# Side-chain changes in a helical minibinder against FlgD

The target is the basal-body rod modification protein FlgD from Enterobacteriaceae: MSATAVSSTQPGVTAQGNPAPVSASSNVGADTTTSTSTSMADTFLTLLVAEIQNQDPTDPTDPTEYITQLSSMAQVAMAEEMSVQMNTNAVLMSNIQVMALGNLVGDPIMVQTSTLSVDDSAIHGRVTIDDACTTVDIHFTDEAGNDYVVPLGTQSPGQVSFDIDPADYGIPPGDYEVSVVTNTGEEEVPIEVAGVVNDVRIPLDGSTPVLNVTGVGEVPFTMISQFGVPDDTAPADKV

The starting design is a 72-residue minibinder: SDEERMMMILFTLKGMSKELTRRLIEIGEEIFRAIDEGDKERVSRGLEKLLELQKEFNEFKRLKEPVVRMRQ

Folding the sequences together gives this model.
């Protein structure tokens, strides 16, 4: 069936096989599928390159304005295709996250956080400082404004591991904001705390999954700074 | 020309978007296989790669937005 149905509604093999006349006819608009849009852009680029290499073939049709219109339509089609692809990727990424994060339950991780849910257990973590400090203090501030200070003493630049027993510093169980104060006045010192993933919550609105982590509370998945807890620092954790 | 340059930019961005998709599928398959095999370390490594890819995806969104806006 050659169908020739050349004319208009034919989902045939010749829908776009008519490149000889580069006119503003509806040749391009007959097929609006994503594959067709990509193929049109590829074809346009191929033809443009060939035209530049041929240095002005004598074509009886003046294509300047039609080429401009085709280029604009191809650009819009490519932008729309990218948007669709990115939405598809976001959904796929969310589905993979859900499957993979469920396997994180029960595993130790380190999270970057400025809040802790203190209980009787020791708090294992590390801070990262840029400069040598004569004093590095970790402040635990509860909702009532009580401030508990854990001094780490003199420290070299880099990662400084800590193990804090709340009882040793009179820190009662509860929720705390945690901050680091150095004698150098370094701002926004990163704090990482070790904990175990108790569960994962997937917000219904599609926002970032939230982990419930022992000793920390709820944190976004993006706040994970390490999978696993390093054992290479255990015996060297002198303070 | 300016038109030719814009087409090349958009074509390049579309290729990058397809590459991000390919990598996402590859990471997903590795995670699914690791789960099926009970290999928790490979699941964790797959999650690390996924977190990094999410950052690249967000970077790409910022990169393509002004280009797409210029066309409409």
């Amino acid at each position: 069936m050659s169908a020739t149905a050349v004319s208009s509604t034919q989902p045939g093999v010749t829908a776009q096989g008519n490149p000889a006349p580069v006119s503003a006819s509806s040749n391009v608009g007959a097929d609006t599928t994503t594959s067709t849009s990509t193929s049109m852009a590829d074809t346009f680029l191929t033809l443009l390159v060939a035209e530049i290499q041929n240095q002005d073939p004598t074509d009886p049709t003046d294509p300047t304005e039609y080429i401009t219109q085709l280029s604009s339509m191809a650009q819009v089609a490519m932008a729309e295709e990218m948007s669709v692809q990115m939405n598809t990727n976001a959904v796929l990424m969310s589905n993979i996250q859900v499957m993979a994060l469920g396997n994180l339950v029960g595993d130790p991780i380190m999270v970057q956080t400025s809040t802790l849910s203190v209980d009787d257990s020791a708090i294992h973590g590390r801070v990262t400082i840029d400069d040598a400090c004569t004093t590095v203090d970790i402040h635990f501030t509860d909702e009532a404004g009580n401030d508990y200070v854990v001094p780490l003493g003199t420290q070299s630049p880099g990662q400084v591991s800590f193990d804090i027993d709340p009882a040793d510093y009179g820190i009662p169980p509860g929720d705390y904001e945690v901050s680091v104060v150095t004698n150098t006045g370094e701002e926004e010192v990163p704090i990482e705390v070790a904990g175990v993933v108790n569960d994962v919550r997937i917000p219904l609105d599609g926002s970032t999954p939230v982990l419930n982590v022992t000793g920390v509370g709820e944190v976004p998945f993006t706040m994970i700074s390490q999978f696993g807890v390093p054992d290479d620092t255990a015996p060297a954790d002198k303070v | 020309s300016d038109e030719e340059r814009m087409m090349m930019i958009l074509f390049t961005l579309k290729g990058m978007s397809k590459e991000l998709t390919r990598r996402l599928i590859e990471i997903g398959e590795e995670i699914f296989r690791a789960i099926d095999e009970g290999d928790k370390e490979r699941v964790s490594r797959g999650l690390e790669k996924l977190l990094e890819l999410q950052k690249e995806f967000n970077e790409f969104k910022r990169l393509k937005e002004p280009v797409v806006r210029m066309r409409q």

The site is a long, mostly helical strip of FlgD. It runs from Q75 through a row of methionines (M78, M82, M86, M93) to I96 and A100, with the aromatic F221 and F227 near that far end. The binder lays two helices along it. Helix 1 follows the strip from target Q75 onward, while helix 2 starts by the aromatic pair and runs back. All structures and outcomes here come from structure prediction, with no binding measurements behind them.

## 1. M7->R

The mutation M7->R, early in helix 1, scores below the starting design, our first baseline. The methionine lies against target A74, Q75 and M78, whereas the arginine variant cannot be placed reliably. A charged group probably suits this partly nonpolar patch poorly, and M7 stays.

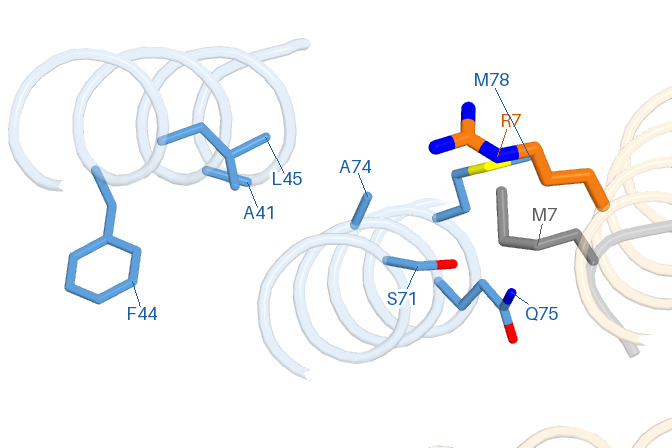
M7->R beside target A74, Q75 and M78, with the old side chain gray, the new one orange and target residues blue. Only one of the repeated predictions is pictured each time, with dashes for its possible hydrogen bonds; only those that persist from model to model count as bonds in the text.

## 2. E3->M/L24->H

With E3->M/L24->H, both in helix 1, the design is a poorer predicted binder. In the baseline, E3 hydrogen-bonds to target S71 and Q75, and L24 nestles among target N89, L92, M93 and I96. The variant has no dependable pose. I suspect the polar histidine in those largely hydrophobic surroundings, but the two effects cannot be separated.

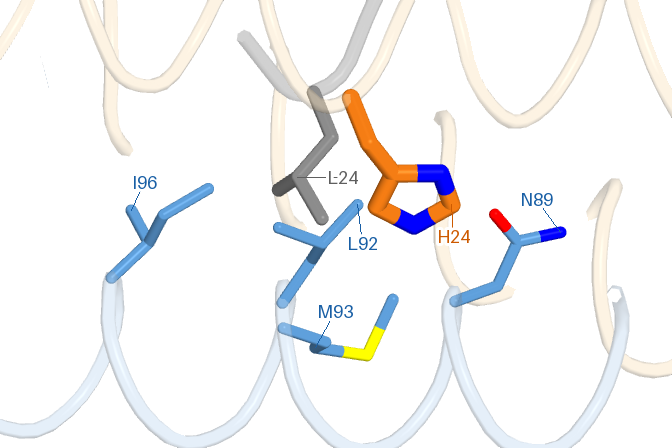
L24->H among target N89, L92, M93 and I96.

## 3. F11->P/E48->W

The pair F11->P/E48->W is predicted to destabilize the complex. Beforehand, F11 in helix 1 touches target D42, and E48 in helix 2 touches target F227; afterward, the binder's position is uncertain. Proline lacks the backbone NH that a helix needs and is a plausible cause, though the bulky tryptophan may contribute.

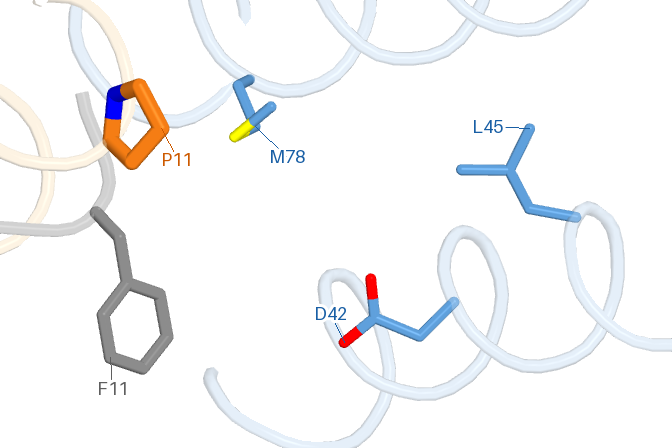
F11->P with target D42, L45 and M78.

## 4. L50->F

L50->F, in helix 2, leaves the score about where it was. The leucine rests on target M93, I96 and Q97. Phenylalanine keeps the position hydrophobic, but the modelled pose is too uncertain to show how the ring fits. The starting design remains the baseline.

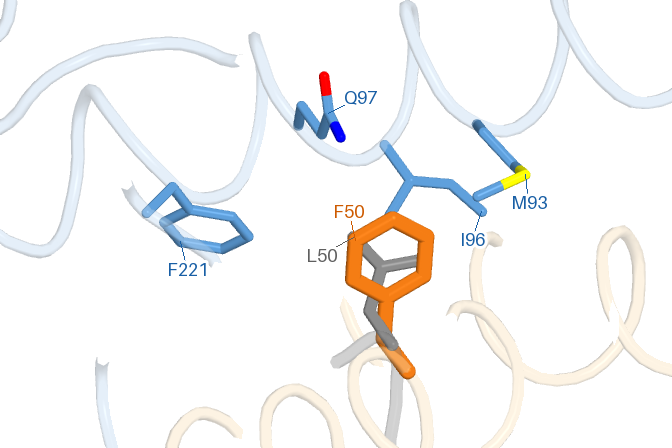
L50->F near target M93, I96, Q97 and F221.

## 5. S17->L

S17->L, midway along helix 1, scores far above the baseline. Serine only grazes target M82, Q85, M86 and N89, while leucine packs against the first three. The likely explanation is that a small polar group leaves a gap over two methionines, and leucine has the length and nonpolar surface to fill it.

The rest of the interface adjusts. Binder I31 moves from target A100 to I96, binder I35 takes up target A100, and binder K40 reaches target F227. Binder M7 and L24 lose target M78 and I96, respectively. This variant becomes the baseline.

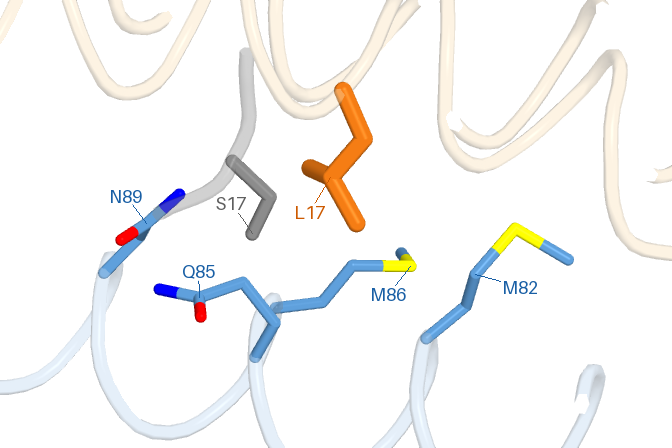
S17->L with target M82, Q85, M86 and N89.

## 6. K64->F/R71->M

Late in helix 2, K64->F/R71->M scores about level with the baseline. K64 already lies along target M82 and M86 and hydrogen-bonds to target S83. Phenylalanine gives up that bond and covers all three residues plus target A79. Methionine at position 71 keeps the arginine's contact with target Q75 and adds target V76 and A79.

However, binder L13 loses target M82 and binder V68 loses target A79, so the new side chains may simply take over surface their neighbors already covered. Neither mutation is kept.

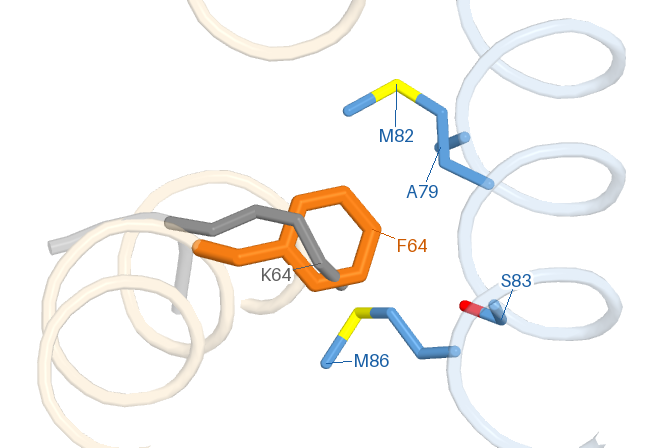
K64->F beside target A79, M82, S83 and M86.

## 7. S44->I

S44->I, near the start of helix 2, is predicted to stabilize the complex. Serine touches only target F227, whereas isoleucine spans target F221 and F227. A branched hydrocarbon presumably buries these two rings better than a small hydroxyl can. I44 joins L17 in the baseline.

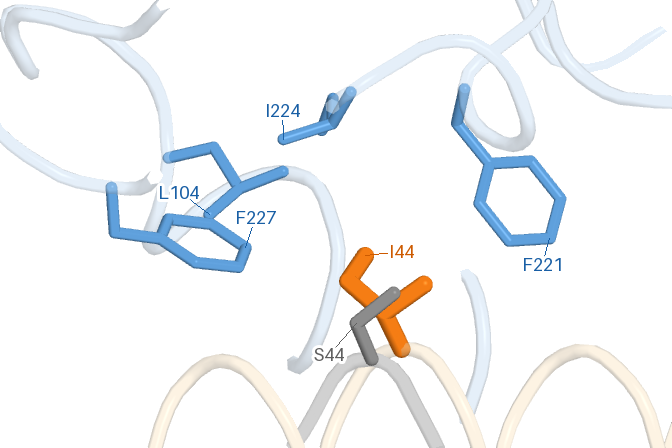
S44->I with target L104, F221, I224 and F227.

## 8. E3->N

The mutation E3->N makes little difference to the score. Glutamate hydrogen-bonds to target Q75, and asparagine bonds to both target S71 and Q75; binder R71 also picks up target V76. An extra hydrogen bond at the end of the interface may be worth little because water competes for it. E3 stays.

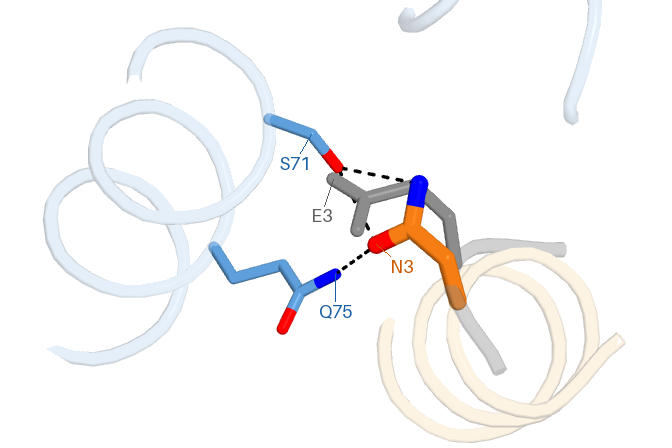
E3->N near target S71 and Q75, with the old binder superposed on the new pose.

## 9. L13->Y/I35->T

L13->Y/I35->T, both in helix 1, is roughly equal to the baseline by the score. Leucine sits against target M82, which tyrosine hardly reaches, and position 35 switches from target A100 to M99. Binder M7 gains target F44 and binder K64 gains target M82, while binder V43 loses target A100. These exchanges may cancel, and the baseline is unchanged.

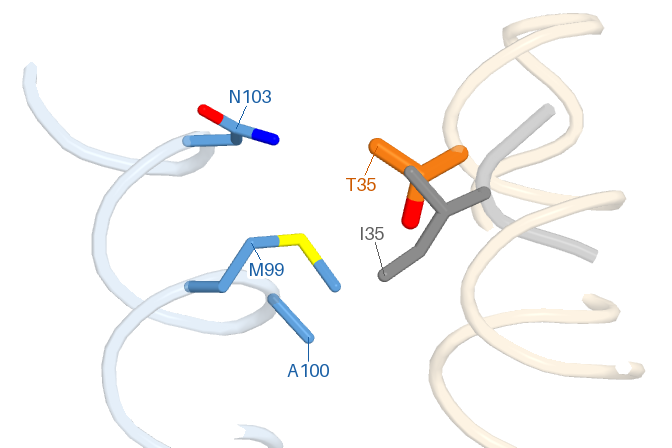
I35->T beside target M99, A100 and N103.

## 10. K14->P/F32->V

The variant K14->P/F32->V is inferior by the score. Proline retains the lysine's contact with target M78, but binder E3, M7 and L10 all let go of target Q75, as might happen if proline distorts the early turns of helix 1. Farther along that helix, F32 covers target I96 and M99, while the shorter valine reaches only M99.

Either mutation could be responsible. New contacts from binder I35 to target M99 and from binder K64 to target M82 do not make up the difference.

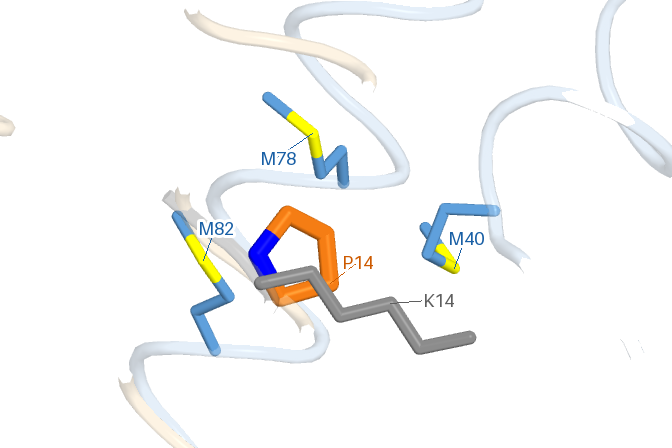
K14->P with target M40, M78 and M82, the old binder overlaid on the new pose.

## 11. E3->Y

E3->Y scores on a par with the baseline and is not adopted. Tyrosine forfeits the glutamate's hydrogen bond to target Q75 and merely brushes that residue, while binder R71 gains a hydrogen bond to the backbone of target S72. Together with the asparagine result, this suggests that little depends on the side chain at position 3.

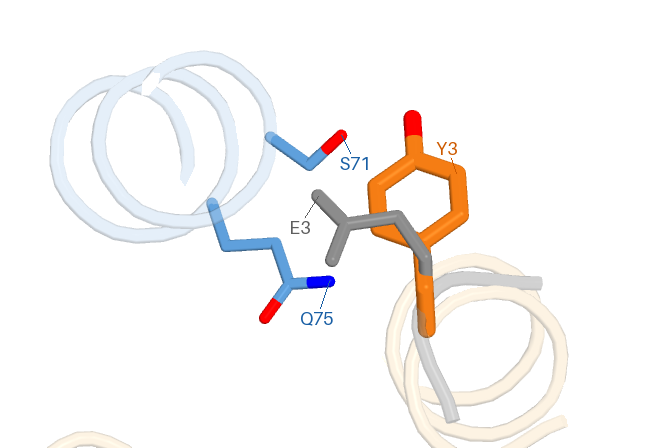
E3->Y near target S71 and Q75, with the old binder aligned to the new pose.

## 12. L10->N/L17->T

L10->N/L17->T gives a far poorer predicted binder. In the baseline, L10 leans on target Q75 and L17 covers target M82, Q85 and M86. With both helix 1 leucines replaced by polar residues, no trustworthy pose emerges. The earlier serine-to-leucine comparison makes position 17 a likely contributor, but this pair does not reveal each mutation's share.

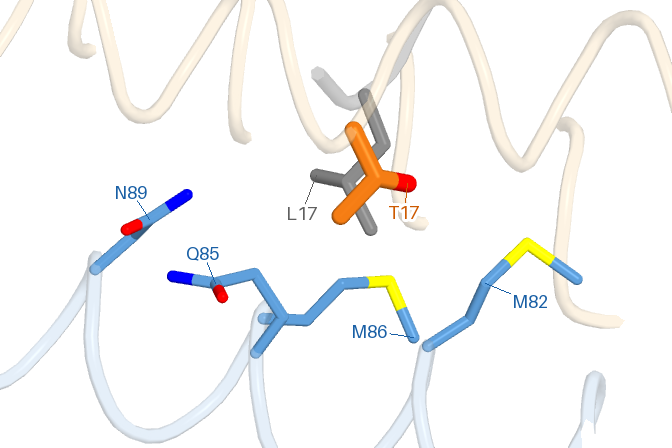
L17->T with target M82, Q85, M86 and N89, the variant superposed on the earlier design's pose.

## 13. L10->D

The single mutation L10->D scores below the baseline. Leucine packs against target Q75, but aspartate makes only glancing contact with target Q75 and M78. Binder E3, M6 and M7 lose target Q75 too, although binder K64 gains target M82. A short, charged side chain seems unable to replace the packing that helps seat this end of helix 1.

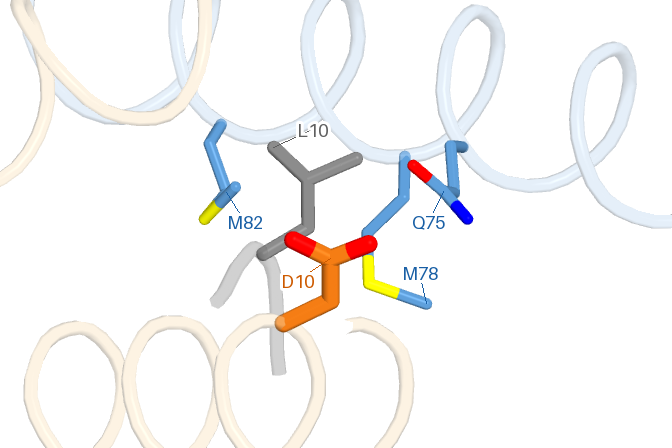
L10->D beside target Q75, M78 and M82.

## 14. M7->L

With M7->L, the score is essentially unchanged. Leucine meets target Q75 as methionine does, and binder L10 adds target M78. Since arginine here lowered the starting design's score, the position appears to prefer a nonpolar side chain without requiring methionine. The baseline keeps M7.

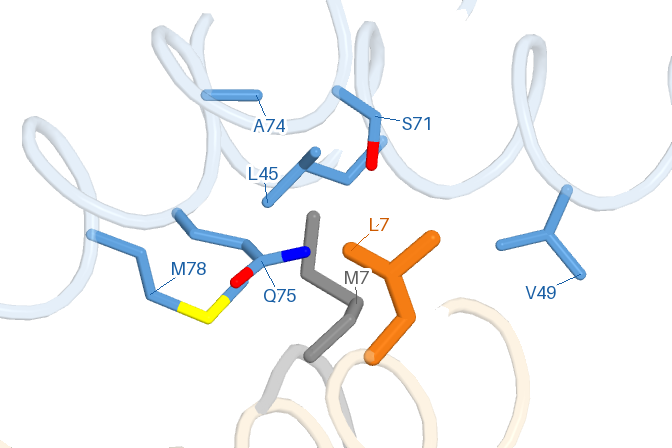
M7->L with target A74, Q75, M78 and their neighbors.

## 15. G28->M/L47->A

G28->M/L47->A is predicted to destabilize the complex. In helix 1, methionine reaches target I96, which glycine scarcely touches. In helix 2, L47 fits among target Q97, A100, L101 and F221, and alanine retains only F221. Binder I35 also loses target A100, and binder L51 loses target P209. Emptying the leucine's pocket is the likelier cause, though neither mutation is tested alone.

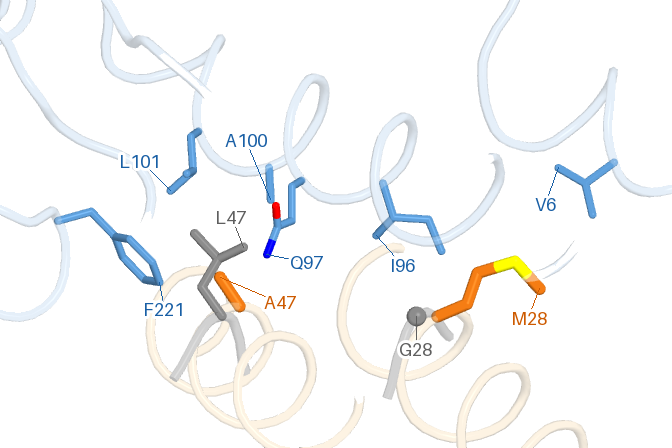
L47->A and G28->M with target I96, Q97, A100, L101 and F221.

## 16. Q54->E

Q54->E, in helix 2, scores about the same as the baseline. The two side chains have nearly the same shape and both rest on target M93, so the charge seems tolerated. Binder L10 gains target M78 and binder K40 hydrogen-bonds to the backbone of target N103, while binder E3 loses its bond to target Q75. Q54 is retained.

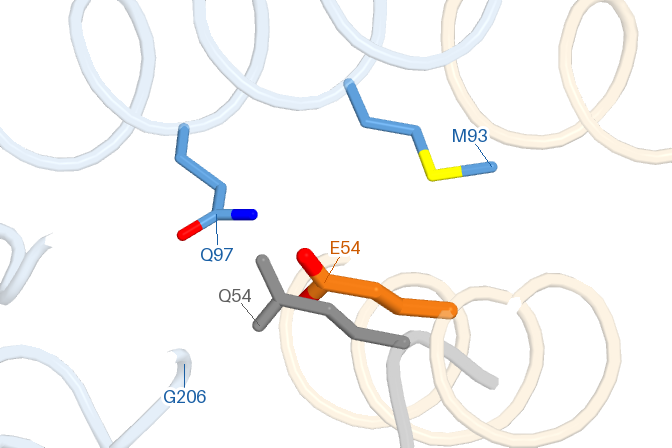
Q54->E near target M93, Q97 and G206.

## 17. V43->M/K61->E

The helix 2 pair V43->M/K61->E is superior by the score. Valine contacts only target A100, and the longer methionine extends to target L104 as well. K61 has no consistent target partner in the baseline, and glutamate just skims target M86. Elsewhere, binder L10 gains target M78, while binder L51 and K64 lose target P209 and M86, respectively.

The added hydrophobic reach is the more visible explanation, but the charge reversal could also matter. Both mutations are carried forward.

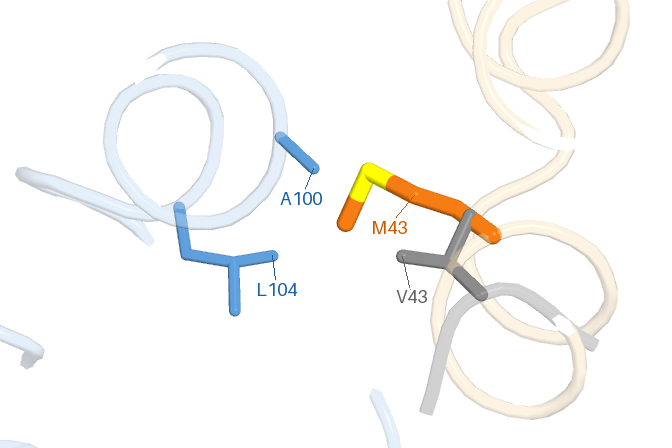
V43->M beside target A100 and L104.

## What this target wants

The best design carries S17->L/V43->M/S44->I/K61->E, scores far above the start and has a confidently predicted interface: SDEERMMMILFTLKGMLKELTRRLIEIGEEIFRAIDEGDKERMIRGLEKLLELQKEFNEFERLKEPVVRMRQ

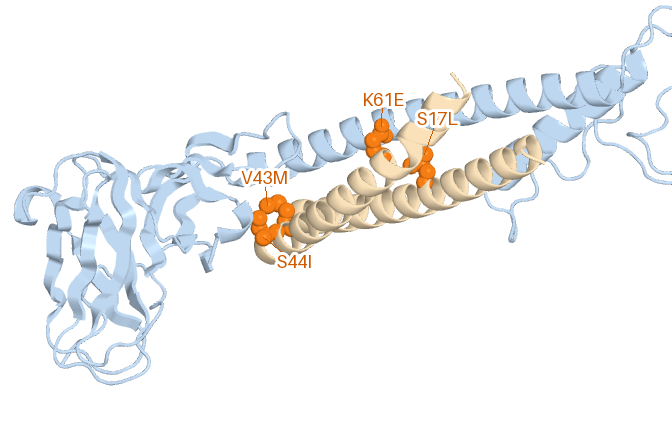
The whole final complex, with the target pale blue, the binder pale orange and side chains that differ from the start as orange spheres.

The predictions favor continuous hydrophobic cover along this strip of FlgD. The clearest evidence is for leucine at binder position 17, over target M82 and M86, followed by isoleucine at 44, against target F221 and F227. Near target Q75 and M78, they favor leucine at binder position 10 and methionine or leucine at 7.

Paired mutations give less direct support for sizable nonpolar side chains at binder positions 24, 32, 43 and 47, facing the target from L92 to L104. In the final model, binder T21 hydrogen-bonds to target N89, and binder K14 and K40 form salt bridges with target E81 and D107, but no variant isolates their value.

Binder positions 3 and 54 tolerate some change, and added nonpolar bulk at 64 and 71 together brings no predicted gain. The predictions argue against arginine at 7, aspartate at 10 and small polar residues at 17, and probably against proline within helix 1 or a truncated side chain at 47.